Interviewer: What surface does this 66-residue minibinder cover on its target, a 2'-5' RNA ligase family protein from Halobacteriales?

The target sequence is: MHSVNVPVPGDIIRLARGLASECLTATPRRGHSLVVKRLPDERLRGMVRQVRSVLDGVDPFEIRIEAVDLFRQPPTGTAPVAYLAVDSAGLEQLHQKLCQVFDPVEGFEGEEYDPHVTIARGGDAASLLGREIEPREWTVDRLAVWHPGREMEVESIAL

The starting binder is: QYFSSARSMLEYMLRKLEQGKASREELEEIEQILDDYNFSKEPGLGQQVMQQLEEQMRQFDEEDDQ

Folding the sequences together gives this model.
């Protein structure tokens, strides 16, 4: 299942890895991603053309990260997911624009979209909640079409 | 695979895991997807997928360390 992603800068990757390394029993995220929109499992060339069309005229936008938060998973035998919370009006607007062309996954996308960079899950990942971090900001001036099974960028789209 | 909902994604993943046929690459894909979404709306199904994934990933890691 391909996705449109924001490329994650190296300093954000290092921040996430550093935070994960402070856990004793949590499972660190193997590769860090910032997903904008999941794409249907259709012909890749046609999907890439549609993505390029949606992105035509979209300007570069800012992302800010300044907090660690949790997805609190099922109440019993909890497997919390610790993540860097992403704050970006431009990213939210881009997600909604892509949802006009690609149906949102109910429960995950559309109004429920919560942009984030996962740090670690399970074990003592909850120990990261409320951890103070120095704020990070960057400008997004390109997007990637990503293949999660191969962990590879298959297309790059400049803004 | 195109999924209209979180529930249908989790159901597909659970069936794939329960068959015991998932490759390491497929387990890693499931892991990335699970970590990218808030499954709190499907707490029972989400927990089942997580438990199966963690067990199968652990078994692969033990085999690779031989």
């Amino acid at each position: 299942m391909h996705s449109v992603n924001v490329p994650v800068p190296g300093d954000i990757i290092r921040l996430a890895r550093g935070l994960a390394s402070e856990c004793l029993t949590a499972t660190p995220r193997r590769g860090h991603s910032l997903v904008v929109k999941r794409l249907p499992d259709e012909r890749l060339r046609g999907m890439v053309r549609q993505v390029r069309s949606v992105l035509d005229g979209v300007d570069p936008f800012e992302i800010r990260i300044e907090a660690v938060d949790l997805f609190r998973q099922p109440p019993t035998g909890t497997a919390p997911v610790a993540y860097l919370a992403v704050d970006s009006a431009g990213l939210e607007q881009l997600h909604q624009k892509l949802c006009q062309v690609f149906d949102p996954v109910e429960g995950f996308e559309g109004e429920e979209y919560d942009p984030h960079v996962t740090i670690a899950r399970g074990g003592d990942a909850a120990s990261l909640l409320g951890r103070e971090i120095e704020p990070r900001e960057w400008t997004v001036d390109r997007l990637a079409v990503w293949h999660p099974g191969r962990e590879m960028e298959v297309e790059s789209i400049a803004l | 695979q195109y999924f209209s909902s979180a529930r249908s994604m989790l159901e597909y993943m659970l069936r794939k895991l329960e068959q015991g046929k998932a490759s390491r690459e497929e387990l890693e894909e499931i892991e990335q997807i699970l970590d990218d979404y808030n499954f709190s709306k499907e707490p029972g199904l989400g927990q089942q997928v997580m438990q199966q994934l963690e067990e199968q990933m652990r078994q692969f890691d033990e085999e690779d360390d031989q």

Designer: It lies across several strands and their surrounding loops. There the target offers positive charges at Arg29, Arg38 and Arg121, and aromatic rings at Phe71 and Phe108. The structures and binding effects I describe are plausible, but all are computed rather than measured.

Interviewer: True or false: Gln1Leu/Ser4Tyr/Glu28Asp/Gln47Trp binds less tightly than the starting design.

Designer: False; predicted binding is roughly equal, so the starting design stays. Binder Gln1 and Ser4 hydrogen-bond through their backbones, which other residues could also do, and Glu28Asp keeps the negative charge near target Glu151. The mutant's own contacts are uncertain.

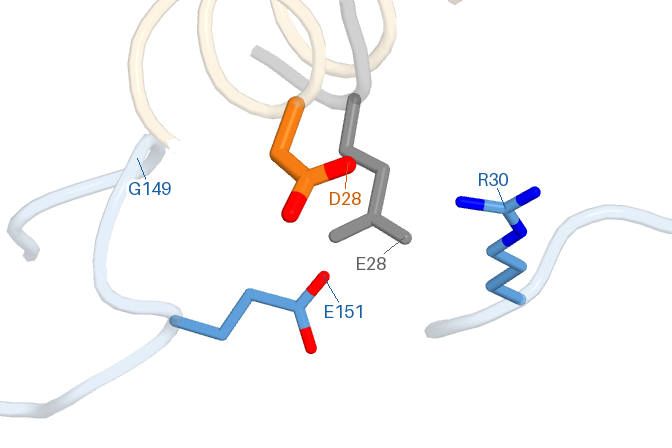
Glu28Asp beside target Arg30, Gly149 and Glu151, with the old side chain gray, the new one orange and target residues blue. These views use one predicted model apiece and draw its polar contacts as dashes; the text counts only contacts that most of the models share.

Interviewer: Evaluate Phe39Glu/Pro43Leu: better binder, worse binder, or equivalent?

Designer: A worse binder, by prediction. Binder Phe39 rests against target Phe108, and binder Pro43 against target Pro74. Trading an aromatic ring for a charge could spoil the first contact, and leucine could disturb the second, but neither substitution is isolated or reliably placed.

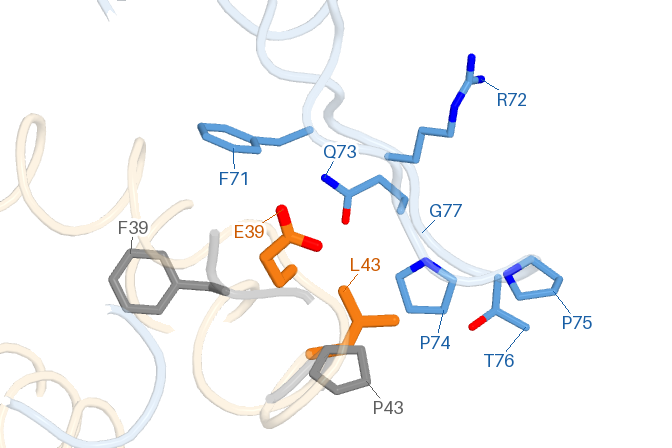
Phe39Glu/Pro43Leu with the target stretch from Phe71 to Gly77.

Interviewer: Is Met9Glu/Glu31Phe/Ser40Arg/Asp61Leu better, worse, or the same as the best design so far?

Designer: Predicted to be worse. Binder Met9 lies against target Met1, Val105 and Phe108, a greasy patch ill suited to glutamate. Binder Glu31 forms salt bridges with target Arg30 and Arg121, which phenylalanine cannot make. Either loss could matter, while binder Ser40 and Asp61 have little or no contact to lose.

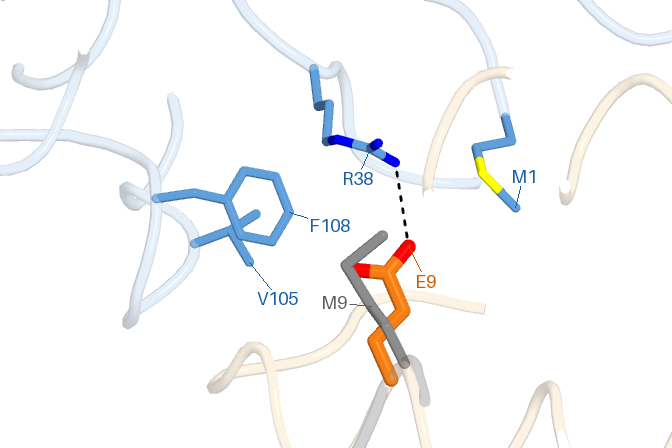
Met9Glu with target Met1, Arg38, Val105 and Phe108.

Interviewer: Does Arg24Asn/Gln32Ala give better affinity?

Designer: No, predicted affinity is about equal, and the pair is not kept. Binder Arg24 has no lasting target contact, but Gln32 touches target Arg29 and hydrogen-bonds to target Glu151. Alanine cannot make that side-chain bond, which suggests it is dispensable here.

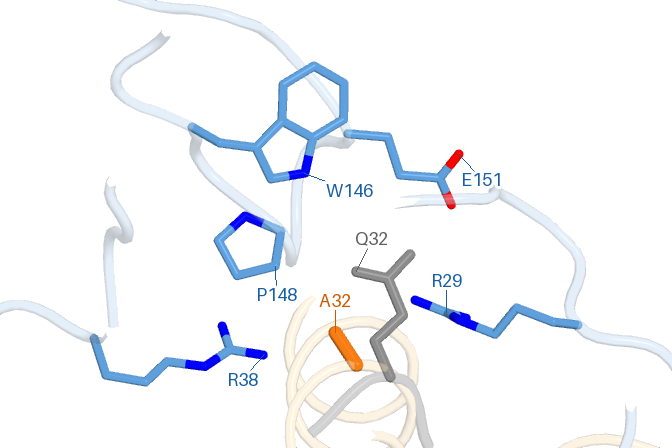
Gln32Ala with target Arg29, Trp146, Pro148 and Glu151.

Interviewer: Does Gln1Asn/Met9Tyr weaken or strengthen the association?

Designer: It weakens the predicted association. Gln1Asn is a mild change at a backbone contact, whereas Met9Tyr puts a rigid ring where flexible methionine fits the target's hydrophobic patch. Both mutants replacing binder Met9 fare worse, hinting that methionine suits the site, though both carry other substitutions.

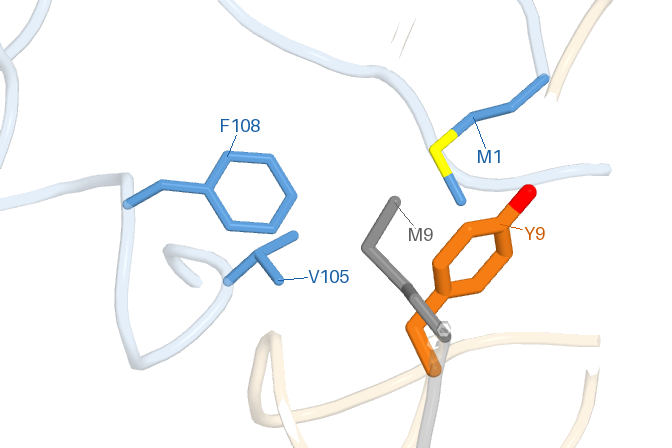
Met9Tyr with target Met1, Val105 and Phe108.

Interviewer: True or false: Asn38Trp binds less tightly than the best design so far.

Designer: True, it is predicted to bind less tightly. Binder Asn38, in the third helix, sits against target Phe71. An aromatic partner might seem attractive, but tryptophan may be too large for the space. Without a dependable model of the mutant complex, that remains an inference.

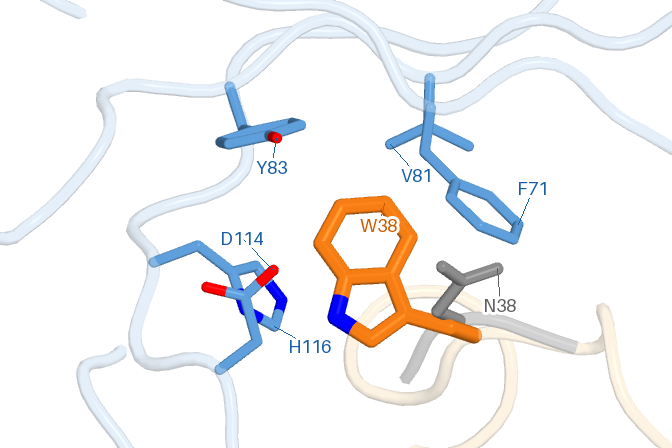
Asn38Trp with target Phe71, Tyr83 and His116.

Interviewer: Evaluate Glu29Val/Glu31His/Ile33Phe/Tyr37Ala: better, worse, or equivalent?

Designer: Worse, as computed. Binder Glu29 hydrogen-bonds to the backbone of target Met1, and binder Tyr37 bonds to target Arg38 while touching target Phe108. Those side chains go, along with the charge of binder Glu31, and Ile33Phe adds bulk near target Arg38. Their effects cannot be separated.

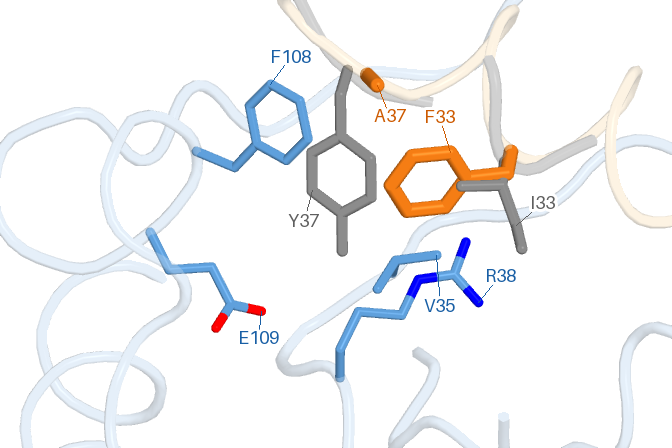
Tyr37Ala and Ile33Phe laid onto the earlier design's pose, with target Val35, Arg38 and Phe108.

Interviewer: Is Ala6Gly/Asp35Pro better, worse, or the same for binding?

Designer: The prediction is worse. Binder Asp35 pairs with both Arg29 and Arg121 of the target; proline removes that charge and may distort the second helix. Ala6Gly also deletes the methyl group beside target Phe108, so either substitution could contribute.

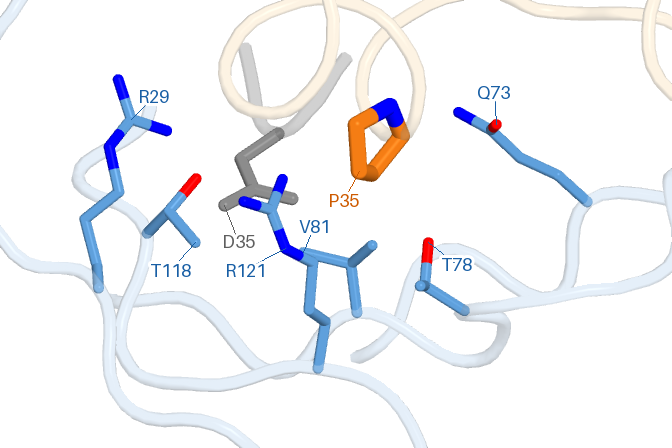
Asp35Pro with target Arg29, Thr118 and Arg121.

Interviewer: Does Ala6Glu/Glu29Gln/Ile33Val/Asp36Asn improve affinity?

Designer: No, predicted affinity is poorer. Binder Asp36 forms salt bridges with target Arg29 and Arg38, and asparagine keeps its shape without its charge. Ala6Glu meanwhile brings an acid toward target Phe108. Both are plausible costs, but how this mutant sits is unresolved.

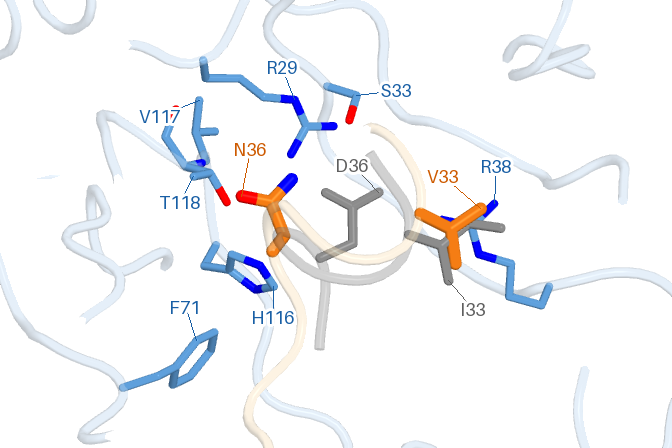
Asp36Asn and Ile33Val laid onto the earlier design's pose, with target Arg29, Arg38 and His116.

Interviewer: Does Phe60Ala weaken or strengthen the association?

Designer: Neither, in the prediction, so the starting design still stands. Binder position 60, in the fourth helix, makes no consistent target contact with either side chain. Binder Pro43 picks up a contact with target Pro75, without evident benefit.

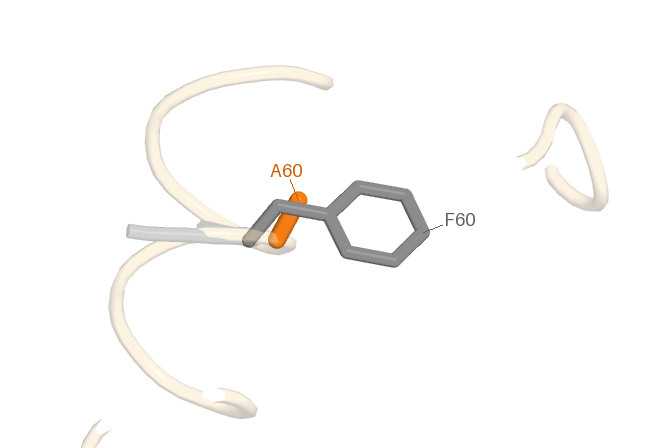
Phe60Ala, with the old binder laid onto the new pose.

Interviewer: True or false: Glu28Asn binds less tightly than the best design so far.

Designer: False; it is predicted to bind far more tightly, and is carried forward. Binder Glu28, in the second helix, touches target Arg30 but sits close to the like charge of target Glu151. Neutral asparagine hydrogen-bonds to that arginine and meets target Gly149. Relief of repulsion is a likely reason, since the mutant containing the similarly sized but charged aspartate shows no gain. Elsewhere, binder Gln32 gains hydrogen bonds to target Trp146 and the Pro148 backbone, while binder Lys41 loses its salt bridge to target Glu112.

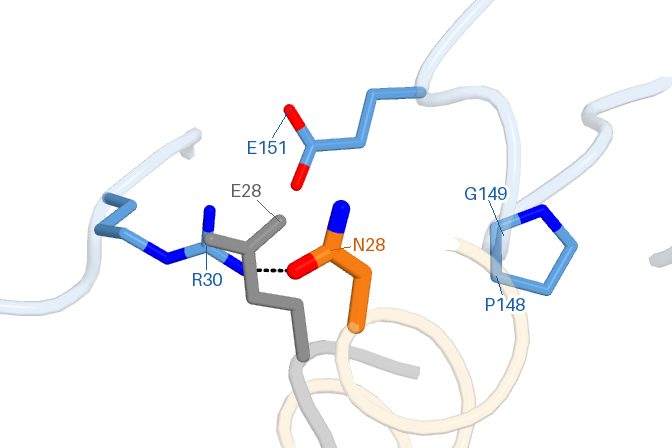
Glu28Asn with target Arg30, Pro148, Gly149 and Glu151.

Interviewer: Evaluate Gln1Arg/Ser5Thr/Tyr37Pro/Glu42Tyr on that design: better, worse, or equivalent?

Designer: A better binder by prediction, and all four are kept. Binder Tyr37 contacts target Arg38 and Phe108; with the binder shifting position, Pro37 instead nestles against target Phe71, Tyr83, Asp114 and His116. Its compact ring may suit that largely aromatic surface. Binder Arg1 retains a backbone bond to target Asp41, while Thr5 and Tyr42 only graze the target. Proline's contacts change most, but it cannot take sole credit.

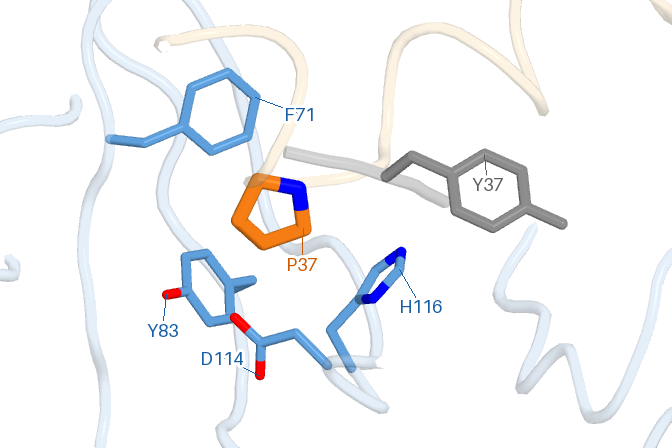
Tyr37Pro with target Phe71, Tyr83, Asp114 and His116, the old binder laid onto the new pose.

Interviewer: Is Ser4Lys/Met57Leu better, worse, or the same as the best design so far?

Designer: Better in predicted binding, and both are carried forward. Binder Lys4 makes the same backbone bond to target Glu106 as serine, and neither residue at binder position 57 steadily touches the target. Binder Asn38 gains contact with target Gly107, but the contacts do not really explain the improvement.

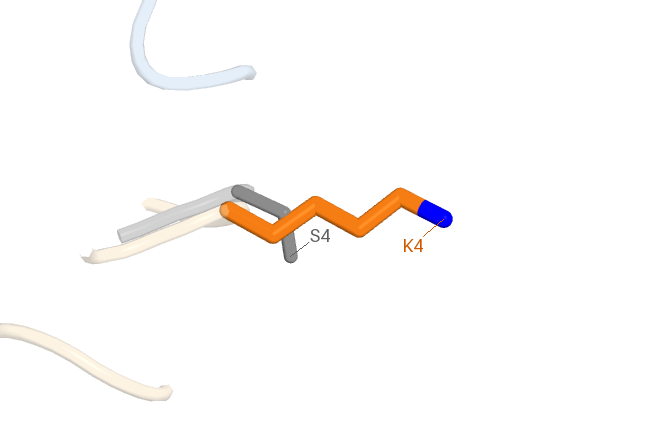
Ser4Lys, with no target residue close enough to be drawn.

Interviewer: Does Asp36Gly/Asn38Tyr give better affinity?

Designer: No, predicted affinity is far poorer. Binder Asp36 now pairs with target Arg38 and lies against target Phe108 and His116; glycine has no side chain to offer them. Binder Asn38 fits against target Gly107 and Phe108 and bonds to the target's Glu112 backbone. Tyrosine may be too bulky there, echoing tryptophan, although the mutant cannot be placed with confidence.

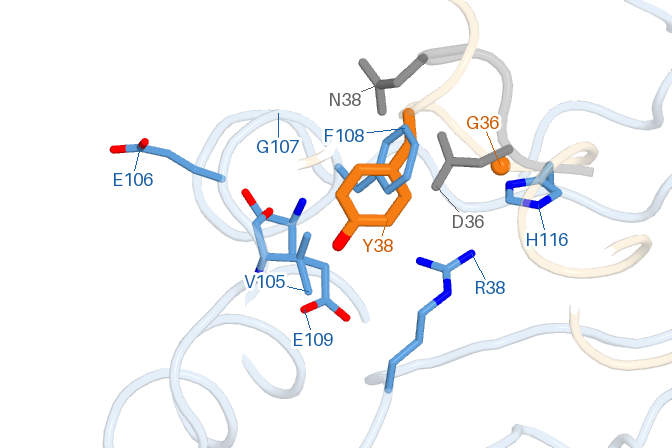
Asp36Gly/Asn38Tyr laid onto the earlier design's pose, with target Arg38, Gly107, Phe108 and His116.

Interviewer: Does Glu31Gln/Asp61Glu weaken or strengthen the association?

Designer: It weakens the modelled association. Binder Glu31 now forms salt bridges with target Arg29 and Arg121. Glutamine hydrogen-bonds to the first arginine but loses both bridges. Binder position 61 merely loses a glancing contact with target Arg30, so the missing charge at 31 is the likelier cause.

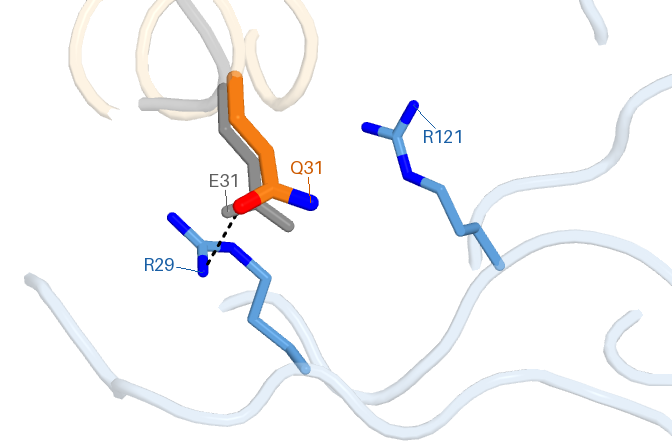
Glu31Gln with target Arg29 and Arg121.

Interviewer: True or false: Gln32His/Leu34Gln/Ser40Gly/Met50Gln binds less tightly than the best design so far.

Designer: True, far less tightly by prediction. New hydrogen bonds do appear, from binder His32 to target Arg38 and from binder Gln34 to target Arg121. However, binder Asp36 loses its salt bridge to target Arg38, and Ser40Gly and Met50Gln give up close packing with target Phe71 and Gln73, respectively. The new bonds apparently fail to repay what is lost.

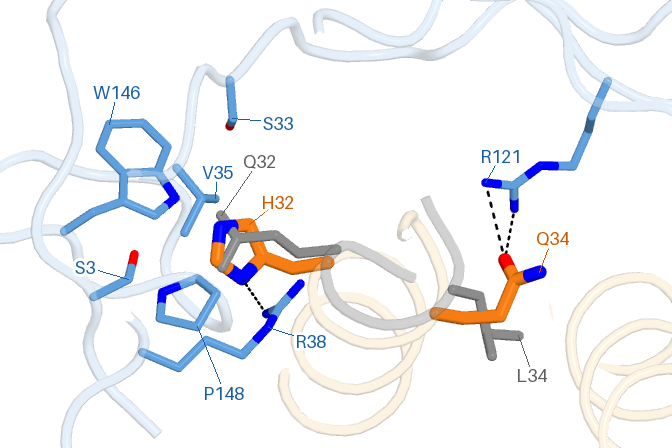
Gln32His and Leu34Gln with target Val35, Arg38, Arg121 and Trp146.

Interviewer: Which design is best overall?

Designer: The one carrying Gln1Arg/Ser4Lys/Ser5Thr/Glu28Asn/Tyr37Pro/Glu42Tyr/Met57Leu. It is predicted to bind far better than the start, with a confidently modelled interface.

Its sequence is: RYFKTARSMLEYMLRKLEQGKASREELNEIEQILDDPNFSKYPGLGQQVMQQLEEQLRQFDEEDDQ

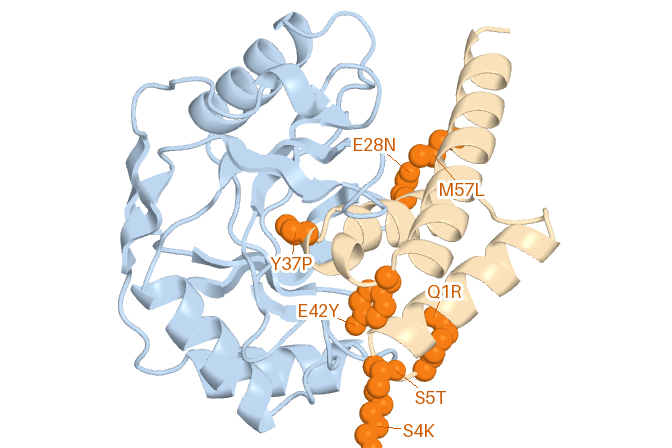
The whole final complex, with the target pale blue, the binder pale orange and side chains that differ from the start as orange spheres.

Interviewer: What does this target want from a binder?

Designer: The predictions favor acids at binder positions 31, 35 and 36, facing target Arg29, Arg121 and Arg38, but neutral asparagine at binder position 28, near target Glu151. That asparagine is the only gain traced to a single substitution. More tentatively, they favor binder Ala6 and Met9 against the hydrophobic patch around target Phe108, and binder Pro37 against target Phe71 and Tyr83. Binder positions 1 and 4 bond through the backbone and appear to accept varied side chains.

They argue against removing the arginine-facing acids, putting charge into the hydrophobic patch, or replacing the binder's small, polar Asn38 with a large aromatic residue.